The surface this binder covers is a patch of loops around a short strand, with the edge of a helix alongside. It belongs to our target, the PhoP regulatory network protein YrbL from Neptunomonas, shown here as what may be a single domain.

The target sequence: MHRMFPFFSENARELRIYKKLASSLKGFIPEYEERLVITDKGLGLACRQVLDDNSDLSKSLGDYLRDTKASPEILAPQLEHFFQTLLLKKLYFFDFNLNNFLVQVHEGQPTLRFIDLKGYRKDRSVLPISYLSSFLAERKMKRRIARLYKRIML

The 77-residue minibinder we start from: MISHAEIKAEFKALIKAGIIYPVPDEFFKTGPYVVKGKNDQDAYVAQKAKERGLSPAEAAEVREQVLEVLRELKAEQ

Co-folded model of the target and the binder:
């Protein structure tokens, strides 16, 4: 059962998703602070930056492939592992654009990180979710996965 | 309208409930973090404006009071 924050915000929703999914997605997502943080400029959501071993910000998947000219095949096993984990655990996301993945480089070895939890079960289907939600959610996620593969393999 | 004291009491309750917290100064000294959006208080202001029928000018005043409360709570850490 989800606990509602006393006010609605996108960051509060993302944090609630993190708390639900963090153990299932260990190794794929950065660590989040588990409470919204008070800063001198307001309330926000804090998470660890994803950095390469030279302390540069890790590139998005799109920027990595463009800038390094790397074959997408070097990341395909990690993408397959990530998506198979989502499917096996029935964790349905619907937004797999290139900016939602970062490529962390350590000693020349790329590691895929997933950085946007707001896409979790964000389904605007006209079909009743309670009747067909798992079937439709899985179909939709598979279409989104196929769309990502087409973008990076073509 | 909503007073500074009422706002502060509500945010203190959120701290006590473990929903938000004022970060100590060393929070940013020990590791690199990204703070996504520093405007989640605007959802609170929008909710209060609807509940209390606030004008835009009144909502802007509440927003300023919320930011002052957040600074006070951070400084009291």

Every structure and every effect on binding here is computed, and none is measured. Each mutant is built on, and compared with, the best design so far, which we call the template.

## Mutant L70S

We begin in the binder's fourth helix with L70S, and the modelled interaction gets weaker. Leucine rests against target I38, G42 and L43, whereas serine only grazes I38, T39 and G42. A small polar side chain probably leaves this hydrophobic patch poorly covered.

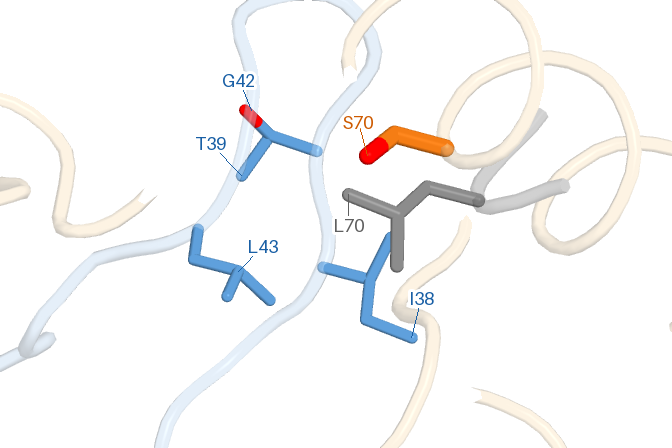
L70S, with the old side chain in gray, the new one in orange, and target I38, T39, G42 and L43 in blue. These views use one predicted model apiece and draw its polar contacts as dashes; some don't hold up in repeat predictions, and the text doesn't count them.

## Mutant L70Y

At the same position, L70Y gives a poorer predicted binder. Tyrosine reaches the same target residues as leucine, but hydrogen bonds disappear elsewhere, from binder N39 to target L43 and from binder D40 to target N11. The larger ring may nudge the target loop out of place.

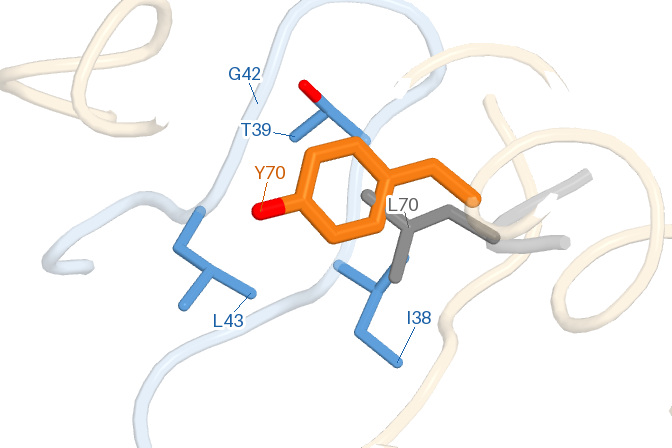
L70Y beside target I38, T39, G42 and L43.

## Mutant K74D

One helical turn along, K74D is computed to be unfavorable. Lysine lies against target I38 and T39, while aspartate reaches only T39. Lysine's long hydrocarbon stem likely matters, and a negative charge may also sit badly near target D40.

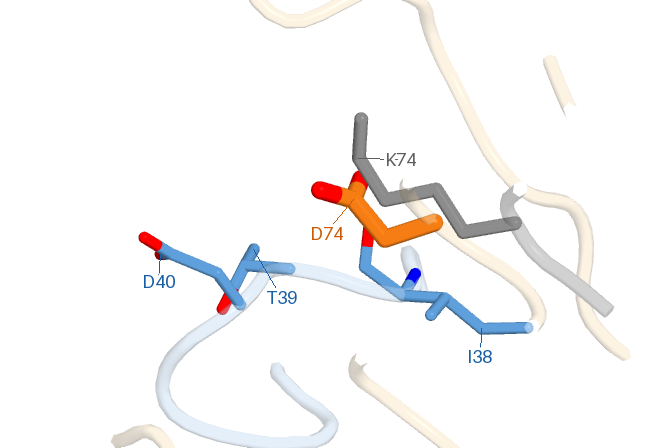
K74D with target I38, T39 and D40.

## Mutant Y44W

In the third helix, Y44W is predicted to improve binding, and this mutant becomes the template. Both rings lean on target F7, and no new contact appears. Tryptophan's broader face plausibly covers that phenylalanine better, even as binder Q47 loses touch with it.

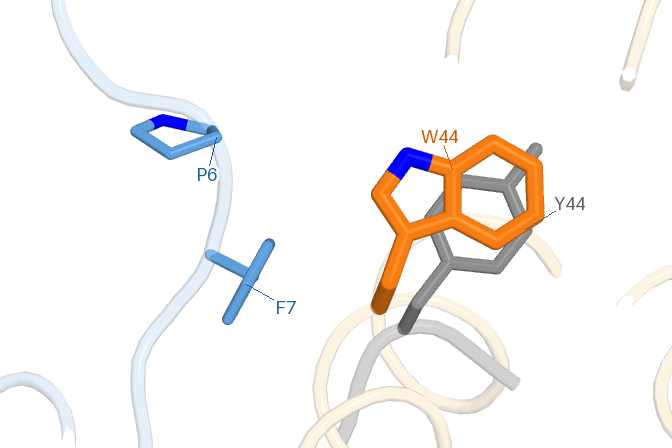
Y44W next to target P6 and F7.

## Mutant E10P

With E10P, in the first helix, the modelled interaction gets weaker. Neither residue makes lasting contact with the target, so the effect is presumably indirect. Proline disrupts helices, which could explain why binder I19 loses its backbone hydrogen bond to target L36.

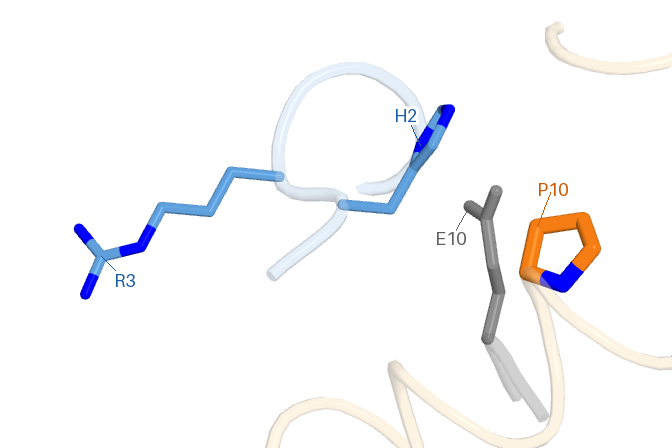
E10P, shown with target H2 and R3.

## Mutant Y21N

The loop substitution Y21N leaves predicted binding about the same, so we keep the template. Like tyrosine, asparagine touches target R35 and makes backbone hydrogen bonds with target L36 and I38. Those bonds need no aromatic ring, which may explain the tolerance.

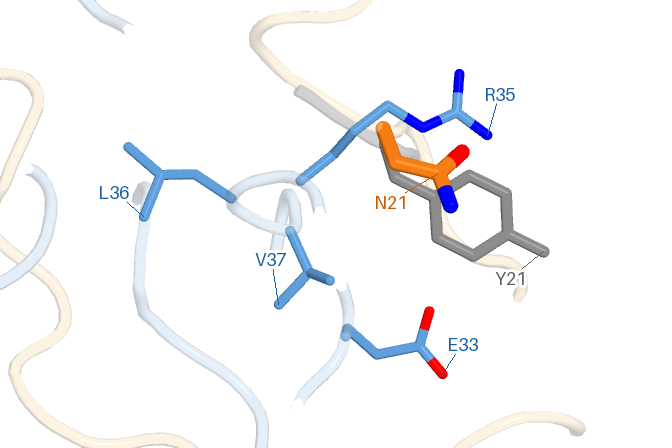
Y21N alongside target E33, R35, L36 and V37.

## Mutant Y33L

On the binder's strand, Y33L is predicted to impair binding. Tyrosine lies over target C47 and R48; leucine keeps R48 but trades C47 for E33. Swapping a flat ring for a branched side chain may spoil the fit against the target's strand.

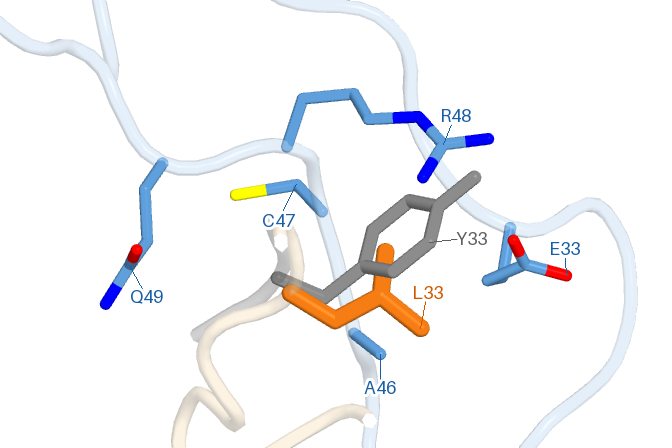
Y33L with target E33 and A46 through Q49.

## Mutant Y21K

Back in the loop, Y21K is computed to be roughly neutral and is not retained. Lysine preserves the backbone bonds, reaches target V37 and forms a salt bridge with target E33. It also brings positive charge close to target R35, so attraction and repulsion may cancel.

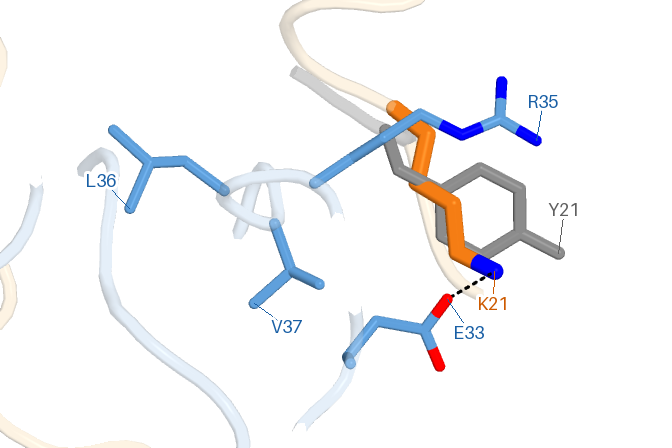
Y21K near target E33, R35, L36 and V37.

## Mutant F11P/Y21W

Now we take two substitutions together, F11P/Y21W, and get a far poorer predicted binder. In the template, binder F11 brushes target L43 and binder Y21 meets target R35. The mutant cannot be placed reliably on the target, so we have no new contacts to read. Proline in the first helix is a reasonable suspect, but we cannot separate its effect from tryptophan's.

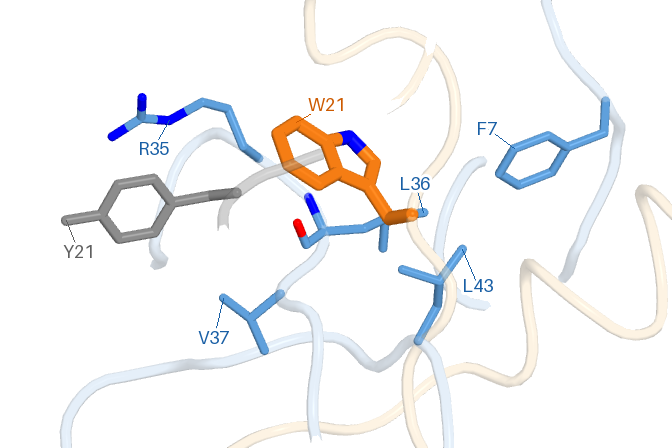
Y21W, with the mutant laid onto the template's pose beside target F7, R35, L36, V37 and L43.

## Mutant T30Q/Y33V

T30Q/Y33V changes the second helix and the strand, and the modelled interaction gets stronger. Both substitutions join Y44W in the template. Glutamine lightly touches target E31 and R48, where threonine had no consistent contact, and valine sits on target A46 instead of C47 and R48. Nearby, the backbones of binder G31 and P32 gain hydrogen bonds to target R48.

Valine favors strands more than leucine does, which might help this segment settle. Neither substitution is tested alone, though, so the credit belongs to the pair.

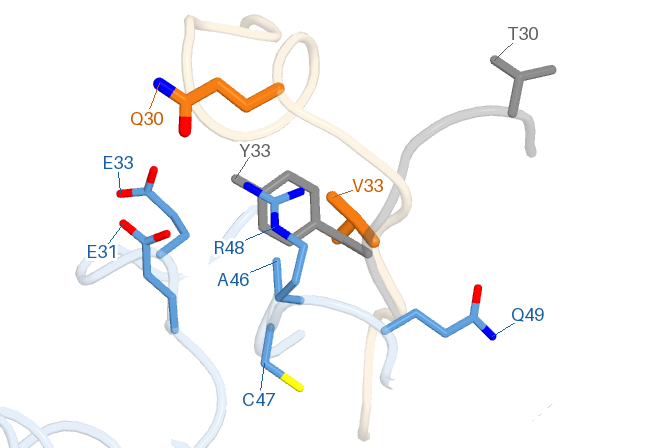
T30Q/Y33V with target E31, E33 and A46 through Q49.

## Mutant D40E

In the third helix, D40E makes little difference to predicted binding, and aspartate stays. Glutamate maintains the hydrogen bonds to target S9, N11 and L43. Neighboring contacts shift, with binder W44 moving from target F7 to P6, but the site appears to accommodate the longer acid.

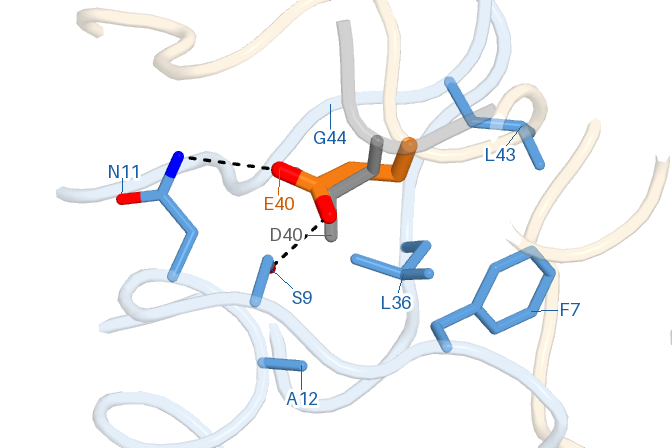
D40E among target F7, S9, N11, L36 and L43.

## Mutant Y21L

Returning to position 21, Y21L yields a better predicted binder, which becomes the template. Leucine retains the backbone bonds and extends the side-chain contact from target R35 to E33 and V37. Lysine reaches those residues too, on an earlier template, without a gain. Perhaps leucine benefits from covering them without putting a positive charge beside the arginine.

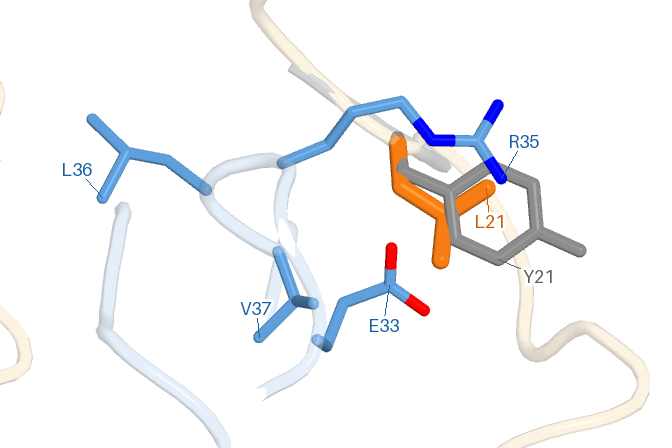
Y21L against target E33, R35, L36 and V37.

## Mutant I19V/D25S

On either side of that leucine, I19V/D25S is computed to be unfavorable. Valine keeps isoleucine's backbone bond to target L36. Serine replaces aspartate's repulsion from target E33 with a hydrogen bond, but gives up a salt bridge to target R35. That bridge may be the greater loss, although the smaller side chain at 19 could also contribute.

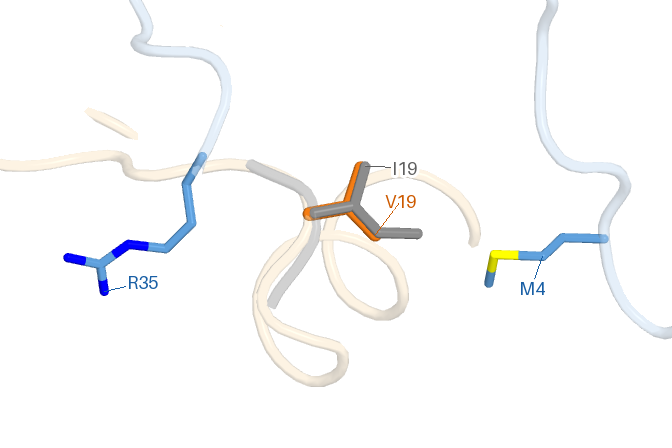
I19V, shown with target M4 and R35.

## Mutant V34D

The strand substitution V34D weakens the modelled interaction. The backbone bond to target C47 survives, but valine's packing against target C47 and Q49 is gone. Aspartate is charged and a poor strand former, and either property could be costly here.

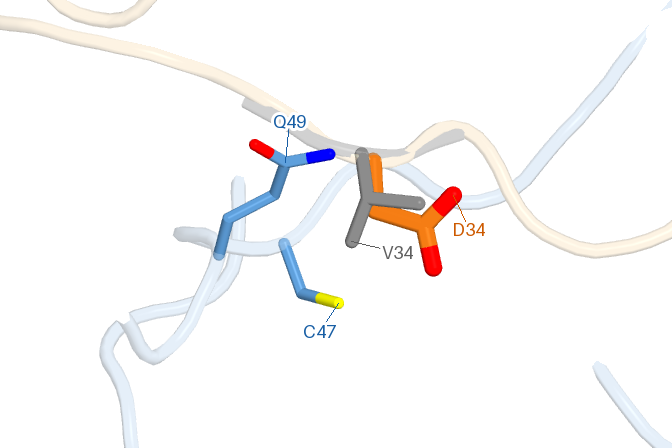
V34D opposite target C47 and Q49.

## Mutant P32G/K74L

P32G/K74L alters a loop and the fourth helix, and it is predicted to impair binding severely. Glycine keeps the backbone bond to target Q49 but loses proline's contact with target L51 and its backbone bond to target R48. Leucine, meanwhile, touches target T39 and D40 as well as I38. Replacing rigid proline with flexible glycine may loosen the approach to the strand, but losing the lysine could matter too.

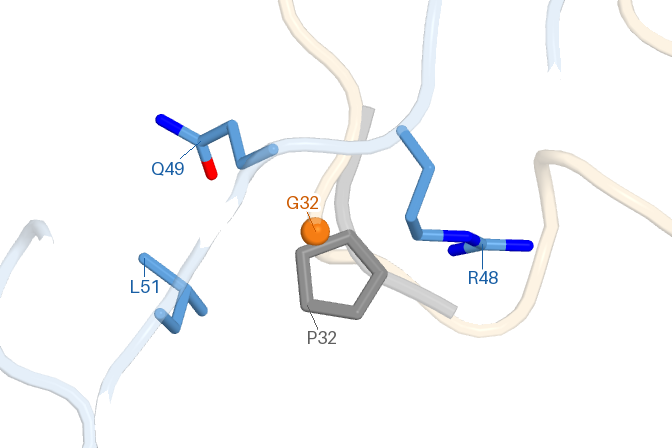
P32G beside target R48, Q49 and L51.

## Mutant G37Q

Just past the strand, G37Q leaves the modelled interaction essentially unchanged, and we keep glycine. Glutamine gains a hydrogen bond and packing with target T39. Glycine's backbone bond to target N11 is lost, as is the one from binder N39 to target L43, so the changes seem to balance.

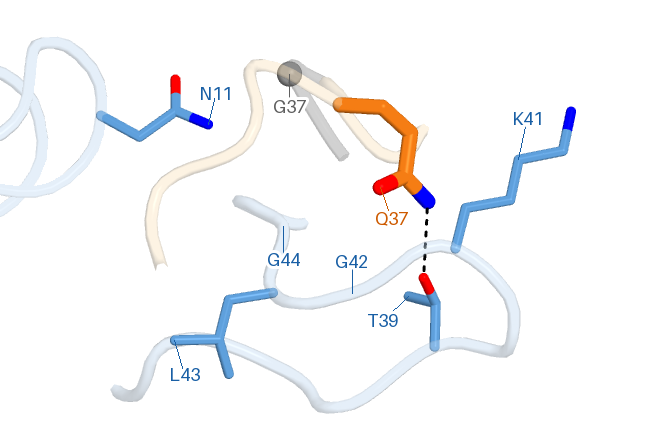
G37Q with target N11, T39 and K41 through G44.

## What this target wants

The best design overall is Y21L/T30Q/Y33V/Y44W, a far better predicted binder than the start, with a confidently modelled interface.

Its sequence: MISHAEIKAEFKALIKAGIILPVPDEFFKQGPVVVKGKNDQDAWVAQKAKERGLSPAEAAEVREQVLEVLRELKAEQ

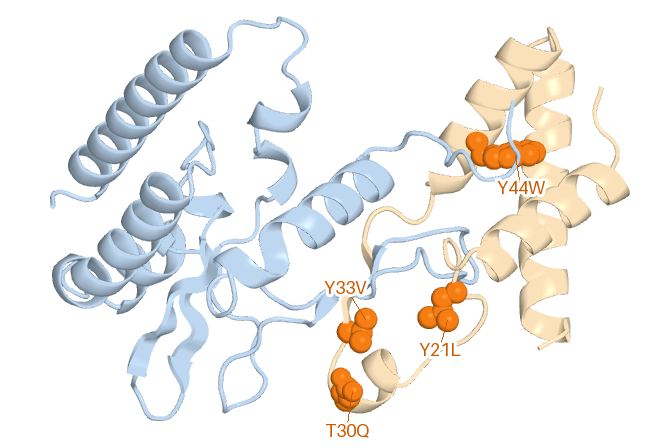
The whole final complex, with the target in pale blue, the binder in pale orange, and side chains that differ from the start as orange spheres.

The predictions favor a binder that pairs its backbone with the target's and surrounds those hydrogen bonds with well-fitted nonpolar side chains. Binder positions 19 and 21 pair along target L36 to I38, while positions 32, 34 and 36 pair with target Q49, C47 and L45.

Around that framework, they favor leucine at 21 over target R35 and V37, valine at 34 on the target's strand, tryptophan at 44 against target F7, and leucine at 70 against target I38 and L43. Glutamine at 30 and valine at 33 are favored as a pair. Lysine is preferred to aspartate at 74, and either acid serves at 40 beside target S9 and N11. Binder P32 and D25 look worth keeping, though that evidence comes only from double mutants.

The predictions argue against proline in the first helix, serine or tyrosine at 70, leucine at 33 and aspartate at 34. They also suggest weighing each new polar contact against its cost, since one that comes with a nearby like charge or lost backbone bonds may bring no gain.